# Side-chain swaps in a minibinder against PqqD

The target is the putative coenzyme PQQ synthesis protein D (PqqD) from Desulfamplus magnetovallimortis.

Target sequence: MREKLGKKLCINNDLTWRDLNGELVVLNSKNGDYHMFNEVGRLIWLALVDNQNTSDIATSITESFEVDFDHALKDVQNFVHDIAQRGLLK

Starting binder sequence: SPELERIVERLGNMFAGLVKEIWRLADPEQRGKLRKIIKAFEEAAAKAKNGQEMKEALEEAVISSIVLRKRVKEKLRAEATGNN

Predicted starting complex, target first:
Amino acid sequence: MREKLGKKLCINNDLTWRDLNGELVVLNSKNGDYHMFNEVGRLIWLALVDNQNTSDIATSITESFEVDFDHALKDVQNFVHDIAQRGLLK
Amino acid sequence: SPELERIVERLGNMFAGLVKEIWRLADPEQRGKLRKIIKAFEEAAAKAKNGQEMKEALEEAVISSIVLRKRVKEKLRAEATGNN
């Protein structure tokens, strides 16, 4: 039996989001706030919705962009921190 | 519910404000895109059976309008800086 550290990242259930022609918008209807994400942020958001972990997301970034894994992982971690601060995670 | 009614009212106000801003700033092609958003909303609202379905119709309209507004503003900025 393997024990895993860390908390599973879950997107807040109260949000509505759409990927419209490469633009990703996340709307909080309860307070009217919305967030728009650039191409990298869009990739990370969709991967989080698909329940991917941060390491796998970072790997995906290295496959889509000219960056190494450590750079990609830092970007994922910074994005996760940012959306947590905005109340977008459970 | 009172909370759902407040949400629907907020989304309606957001949508109305977005429509007004886009119409003022958009070119004819972009105004055509706005008319499509409004038509899609009207069709969804006509089918809405309750506040939750109205909320969903408004959310789609608001999100689509936010994206269109971004495109309108990007075009205006490009014209202001690049077209001398």
């Amino acid at each position: 039996m393997r024990e895993k550290l860390g908390k599973k990242l879950c997107i807040n259930n109260d949000l509505t989001w759409r990927d419209l022609n490469g633009e990703l918008v996340v709307l909080n209807s309860k307070n009217g706030d919305y967030h728009m994400f650039n191409e990298v942020g869009r990739l990370i958001w969709l991967a989080l919705v698909d329940n991917q972990n941060t390491s796998d997301i970072a790997t995906s970034i290295t496959e889509s962009f000219e960056v190494d894994f450590d750079h990609a992982l830092k970007d994922v971690q910074n994005f996760v921190h940012d959306i947590a601060q905005r109340g977008l995670l459970k | 519910s009172p909370e759902l009614e407040r949400i629907v009212e907020r989304l309606g106000n957001m949508f109305a404000g977005l429509v007004k801003e886009i119409w003022r700033l958009a070119d004819p092609e972009q105004r055509g895109k706005l008319r499509k958003i409004i038509k899609a909303f009207e069709e969804a609202a006509a089918k809405a059976k309750n506040g939750q379905e109205m909320k969903e119709a408004l959310e789609e309209a608001v999100i689509s309008s936010i994206v269109l507004r971004k495109r309108v503003k990007e075009k205006l900025r490009a014209e202001a800086t690049g077209n001398n």

All structures and binding effects described here were computed, and none was measured at the bench.

1. The first variant changed binder Ile63 to Arg and Arg69 to Val, both in helix 3, and was predicted to bind much more weakly than the starting design. Ile63 had lain across the target's strands, against Thr16, Arg18, Val25 and Leu27, while Arg69 had hydrogen-bonded to target Tyr34. The variant could not be placed reliably on the target. An arginine probably suited that largely nonpolar patch poorly, especially beside Arg18, but valine's inability to make the hydrogen bond may also have counted.

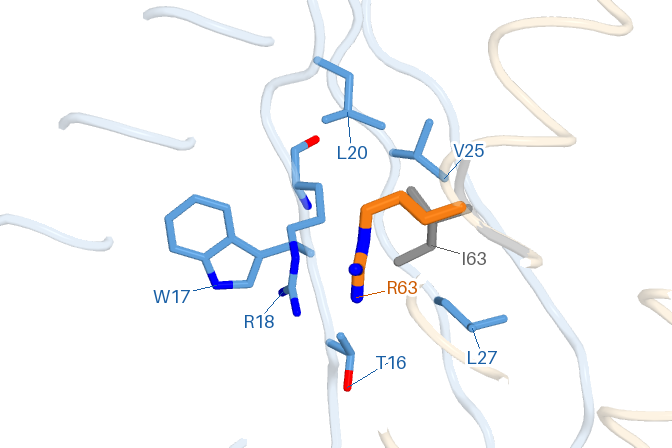
Ile63 to Arg, overlaid on the earlier design's pose near target Thr16, Arg18, Val25 and Leu27, with the old side chain gray, the new one orange and target residues blue. In every panel, a dashed line is a polar contact in that particular model; a bond that most other predictions lack is treated as absent in the text.

2. Swapping Ala16 to Asn in helix 1 and Glu60 to Asp in helix 3 gave a better predicted binder, which became the parent sequence. Binder position 16 had no steady contact with the target before or after. Asp60 kept the salt bridge that Glu60 had made with target Arg18. The shorter acid may have held that bridge with less flexibility to lose, although the gain could not be assigned to either swap alone.

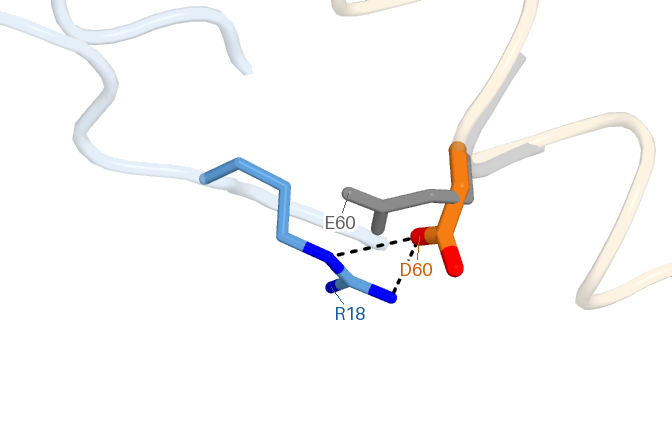
Glu60 to Asp, shown with target Arg18.

3. Leu11 to Ala, together with Asp60 to Gln, was strongly disfavored by the calculation. In helix 1, Leu11 had rested against Ser29 in a target loop, and the small alanine lost that contact. Gln60 still lay against target Arg18 but had no charge for a salt bridge. Binder Glu59 gained packing with Ser29, while Val67 and Arg71 lost theirs with target Glu23, suggesting a small shift of helix 3. The parent sequence was retained.

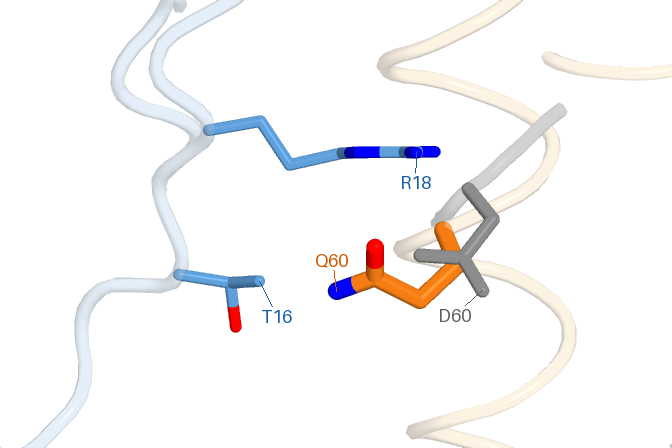
Asp60 to Gln, shown with target Thr16 and Arg18.

4. With Glu5 changed to Met and Arg69 to Leu, the binder was predicted to bind more weakly than the parent sequence. Position 5 stayed out of the interface. Leu69 gave up the hydrogen bond to target Tyr34 and found no lasting contact in exchange, and binder Val67 and Arg71 again stopped packing against target Glu23. The swap at 69 was the likelier cause, since that site seemed to need arginine's reach and polar tip.

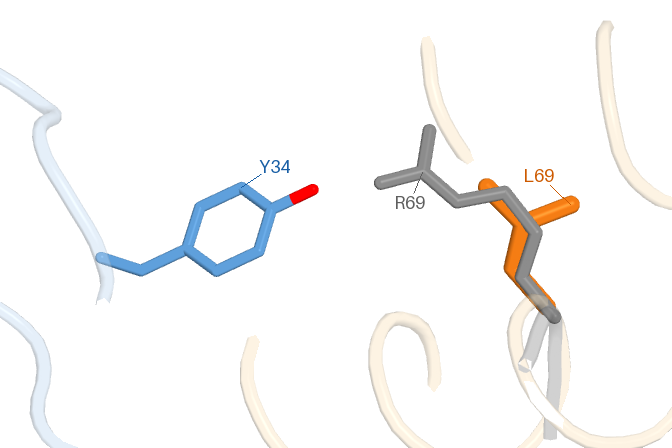
Arg69 to Leu, shown with target Tyr34.

5. Ile7 to Pro and Asp60 to Asn made a much poorer predicted binder. Ile7 had nestled against target Ser29 and Lys30, whereas proline only grazed Ser29 and, lacking a backbone NH, may have distorted helix 1. Asn60, close to aspartate in shape but neutral, hardly met target Arg18. Packing was also lost between binder Ile66 and target Val25, and between binder Val67 and Arg71 and target Glu23, so both contacting helices were affected.

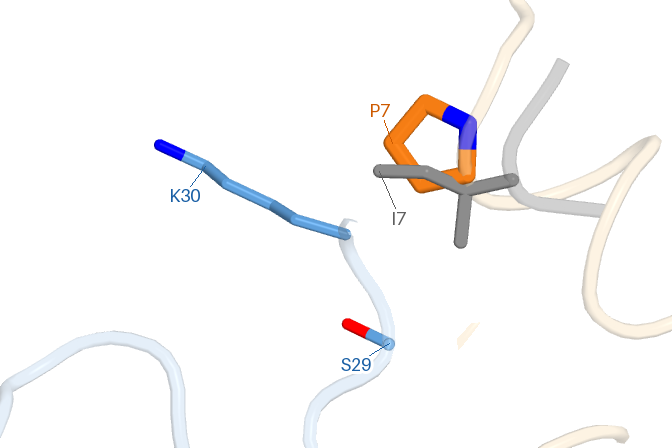
Ile7 to Pro, shown with target Ser29 and Lys30.

6. The combination of Asp60 to Ala and Arg71 to Asn was predicted to destabilize the complex relative to the parent sequence. Ala60 merely brushed target Arg18. Arg71 had both packed against and formed a salt bridge with target Glu23, and the short, neutral asparagine did neither. Charge pairing thus disappeared at separate points along helix 3, and either loss could have accounted for the result.

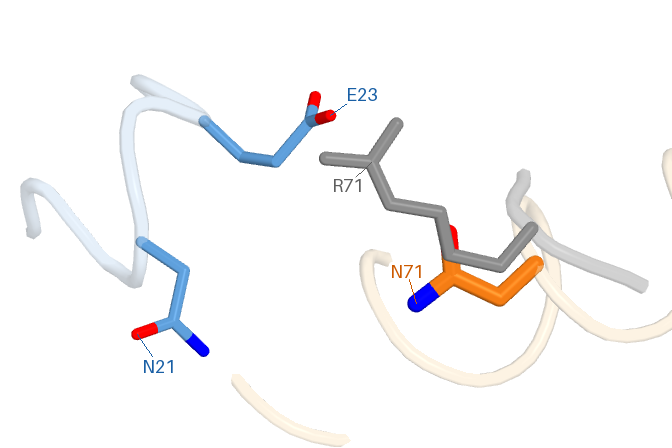
Arg71 to Asn, shown with target Asn21 and Glu23.

7. Next came Asp60 to Met and Lys70 to Asp, a pair that the calculation disfavored. Met60 offered target Arg18 only packing in place of a salt bridge. Lys70 had lain against target Met36 and paired with Glu23; Asp70 still touched Met36 but put a negative charge beside that glutamate. Binder Val67 and Arg71 lost their packing with Glu23 as well. Repulsion plausibly added to the cost of the missing bridges.

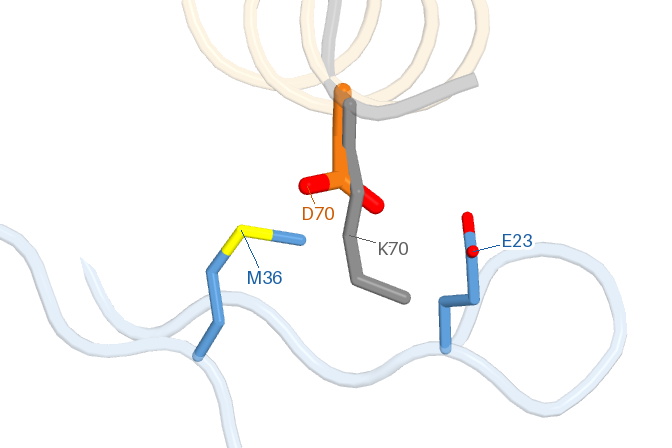
Lys70 to Asp, shown with target Glu23 and Met36.

8. Changing Ile7 to Glu and Gln52 to Glu was predicted to be harmless but no real help, so neither swap was carried forward. Glu7 preserved the packing against target Ser29 and Lys30 and added a hydrogen bond to Ser29. Meanwhile binder Glu59 lost its own hydrogen bond to that serine, so the gain and loss may have cancelled. Position 52 remained clear of the target.

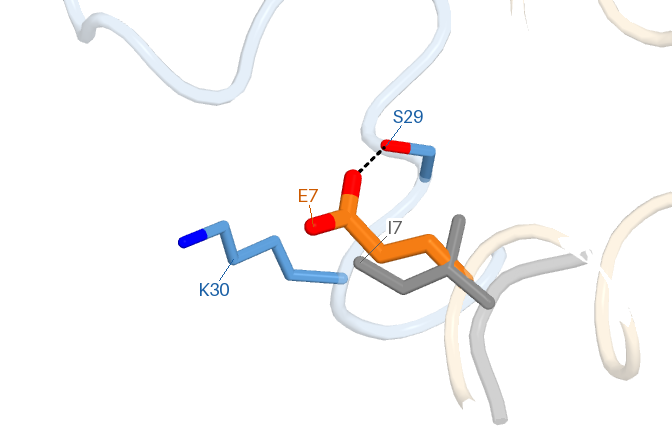
Ile7 to Glu, shown with target Ser29 and Lys30.

9. A variant carrying Glu59 to Lys and Arg69 to Ile was predicted to bind far more weakly than the parent sequence. Glu59 had hydrogen-bonded to target Thr16 and Ser29 while lying against Thr16 and Leu27. Lysine could not accept those hydrogen bonds, isoleucine could not make the one to target Tyr34, and no dependable binding pose emerged. The milder penalty with Leu69 in variant 4 hinted that position 59 contributed here.

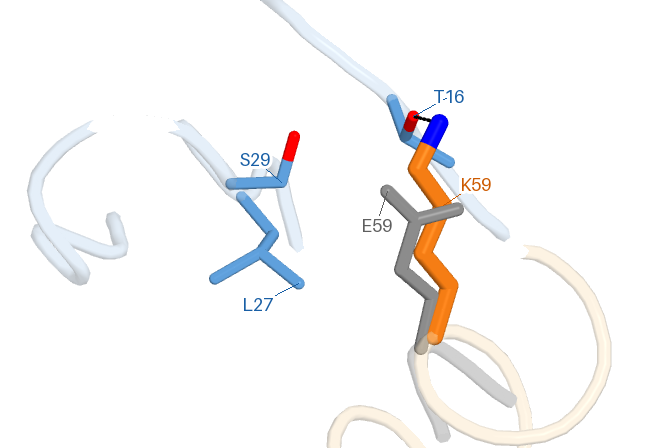
Glu59 to Lys, shown with target Thr16, Leu27 and Ser29.

10. The calculation strongly disfavored Arg10 to Gln combined with Glu59 to His. From helix 1, Arg10 had donated a hydrogen bond to the backbone of target Lys30 and leaned on Asn31. The variant's position on the target was too uncertain for its contacts to be read. Glutamine may have been too short to reach that backbone, and histidine's ring was probably a poor substitute for a carboxylate between target Thr16 and Ser29.

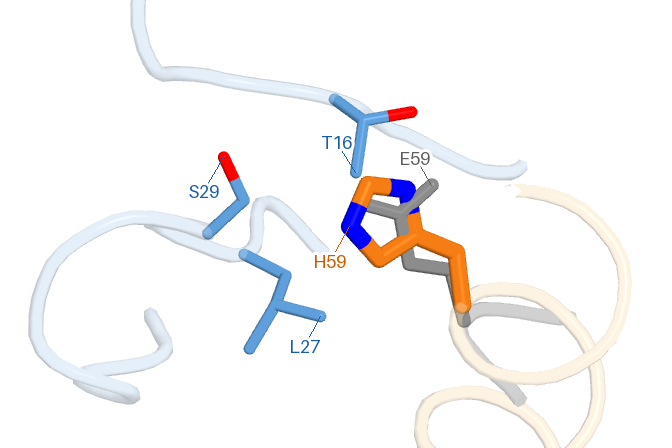
Glu59 to His, shown with target Thr16, Leu27 and Ser29.

11. Ile7 to Arg, paired with Arg71 to Leu, yielded a poorer predicted binder than the parent sequence. Arg7 kept the packing against target Ser29 and Lys30 and reached Asp14 to form a new salt bridge. Leu71, however, lost both the packing and the salt bridge with target Glu23. Since position 7 had appeared to tolerate a long charged side chain in variant 8, the loss at 71 was the more probable cause.

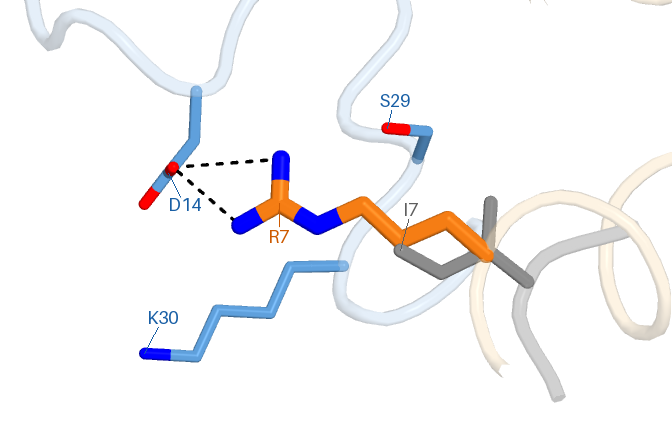
Ile7 to Arg, shown with target Asp14, Ser29 and Lys30.

12. Returning Asp60 to Glu while changing Val67 to Leu was predicted to be harmful. Glu60 maintained the salt bridge to target Arg18. Val67 had touched target Leu20 and Glu23, but leucine met only Leu20, and binder Arg71 also lost its packing against Glu23. The larger side chain may have fitted this edge less well. The result also agreed with a preference for aspartate at 60, without establishing one.

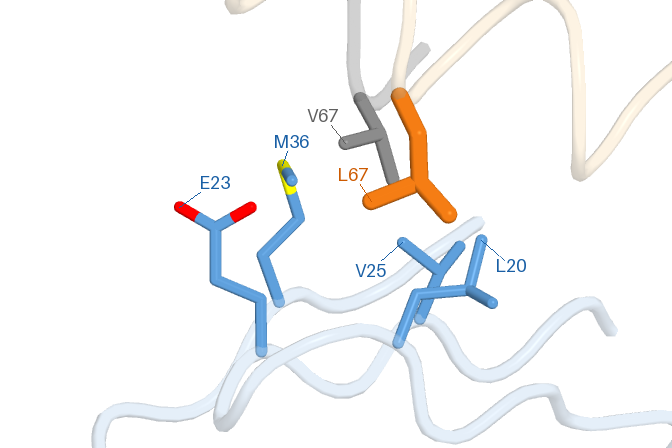
Val67 to Leu, shown with target Leu20, Glu23, Val25 and Met36.

13. Phe41 to Leu in helix 2 and Ser64 to Lys in helix 3 were together predicted to stabilize the complex, and this variant became the parent sequence. Position 41 had no regular contact with the target in either form, and Lys64 only skimmed target Leu20, as the serine had. The contacts did not explain the gain. Lysine favors helices more than serine does, so an effect on the binder's own fold was one possibility.

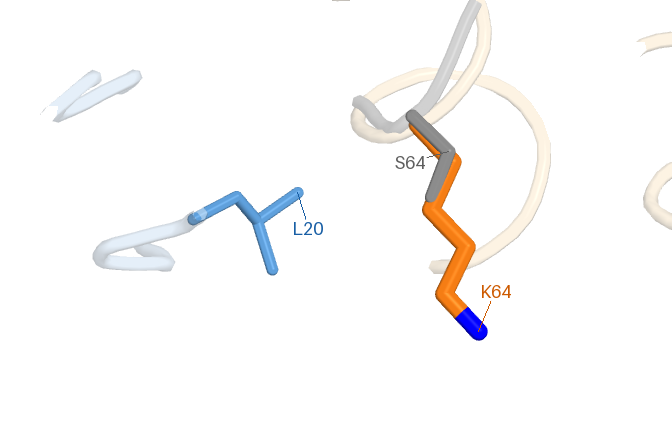
Ser64 to Lys, shown with target Leu20.

14. With Ile66 to Val and Arg71 to Lys, the new parent sequence gave rise to a variant predicted to bind more weakly, and both swaps were dropped. Val66 still packed against target Tyr34 and Met36, though with less nonpolar surface to offer. Lys71 kept the positive charge yet made no persistent contact with target Glu23. Like the asparagine and leucine tried earlier, it failed to replace arginine's contacts, suggesting that the longer reach and broad guanidinium group mattered.

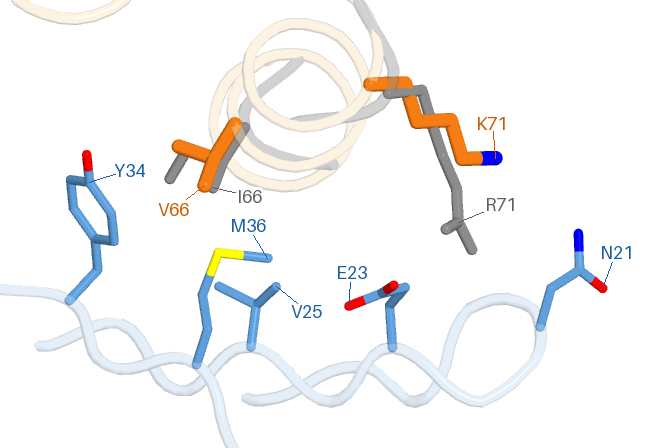
Ile66 to Val and Arg71 to Lys, shown with target Asn21, Glu23, Val25, Tyr34 and Met36.

15. Swapping Arg10 to Glu and Glu59 to Leu was predicted to be very harmful. Glutamate could not donate arginine's hydrogen bond to the backbone of target Lys30, and leucine had no polar group for target Thr16 and Ser29. No trustworthy pose was found, as with the earlier replacements of Glu59. Each of those variants had also removed a hydrogen-bonding arginine, so the importance of Glu59 itself remained an inference.

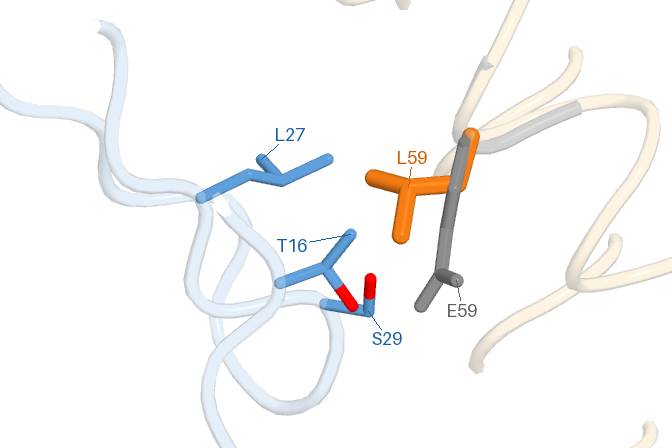
Glu59 to Leu, overlaid on the earlier design's pose near target Thr16, Leu27 and Ser29.

16. The variant with Lys20 to Glu in helix 1 and Lys39 to Glu in helix 2 was predicted to bind more tightly than the parent sequence, and both swaps were kept. Neither binder position held a steady contact with the target before or after, so the interface offered no explanation. The shift toward negative charge might have altered long-range electrostatics or interactions within the binder.

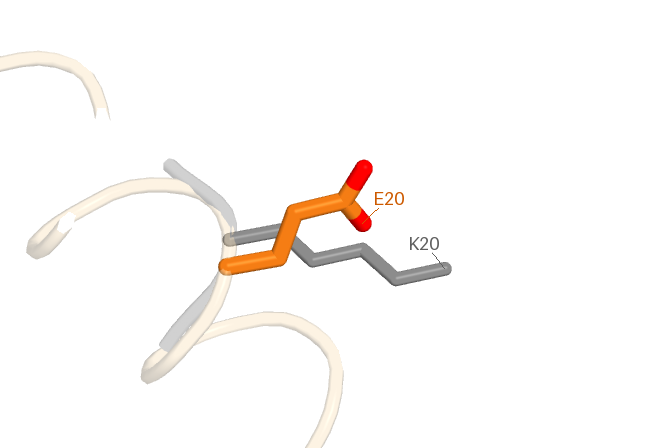
Lys20 to Glu on the binder, with no target residue near enough to be drawn.

Variant 16 was the best design overall and a far better predicted binder than the starting one, with a confidently modelled interface. It carried Ala16 to Asn, Lys20 to Glu, Lys39 to Glu, Phe41 to Leu, Glu60 to Asp and Ser64 to Lys.

Final binder sequence: SPELERIVERLGNMFNGLVEEIWRLADPEQRGKLRKIIEALEEAAAKAKNGQEMKEALEDAVIKSIVLRKRVKEKLRAEATGNN

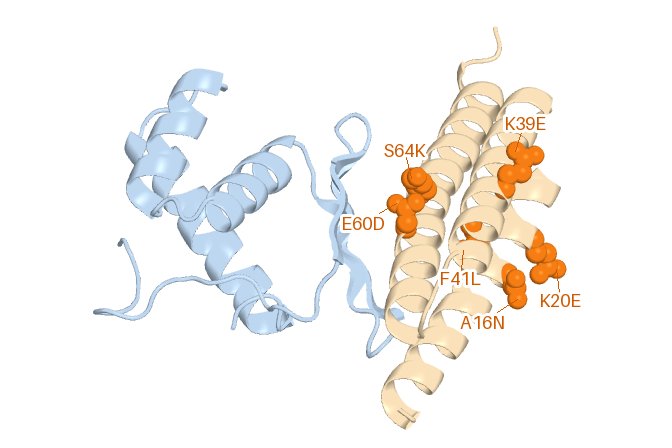
The whole final complex, with the target pale blue, the binder pale orange and the side chains that differ from the start as orange spheres.

Against this target, the predictions favored a helix that laid nonpolar side chains across the strands: Ile63 over target Thr16, Arg18, Val25 and Leu27, Ile66 over Val25, Tyr34 and Met36, and a compact Val67 against Leu20 and Glu23. Around these they favored matched polar groups: Glu59 for target Thr16 and Ser29, an acid at 60 (possibly best as aspartate) for Arg18, Arg69 for Tyr34, and Lys70 and Arg71 for Glu23. Helix 1 covered the target's stretch from Ser29 to Gly32 with Ile7, Arg10, Leu11 and Met14, and position 7 appeared to accept long polar side chains too.

Because swaps always came in pairs, individual preferences remain inferred. The calculations argued against a positive charge at 63, an acid at 70, a neutral residue at 60, proline at 7, a smaller residue at 11, and replacing Glu59 or the arginines at 10, 69 and 71. Every predicted gain left the interface chemistry intact, changing only peripheral positions or the length of the acid at 60.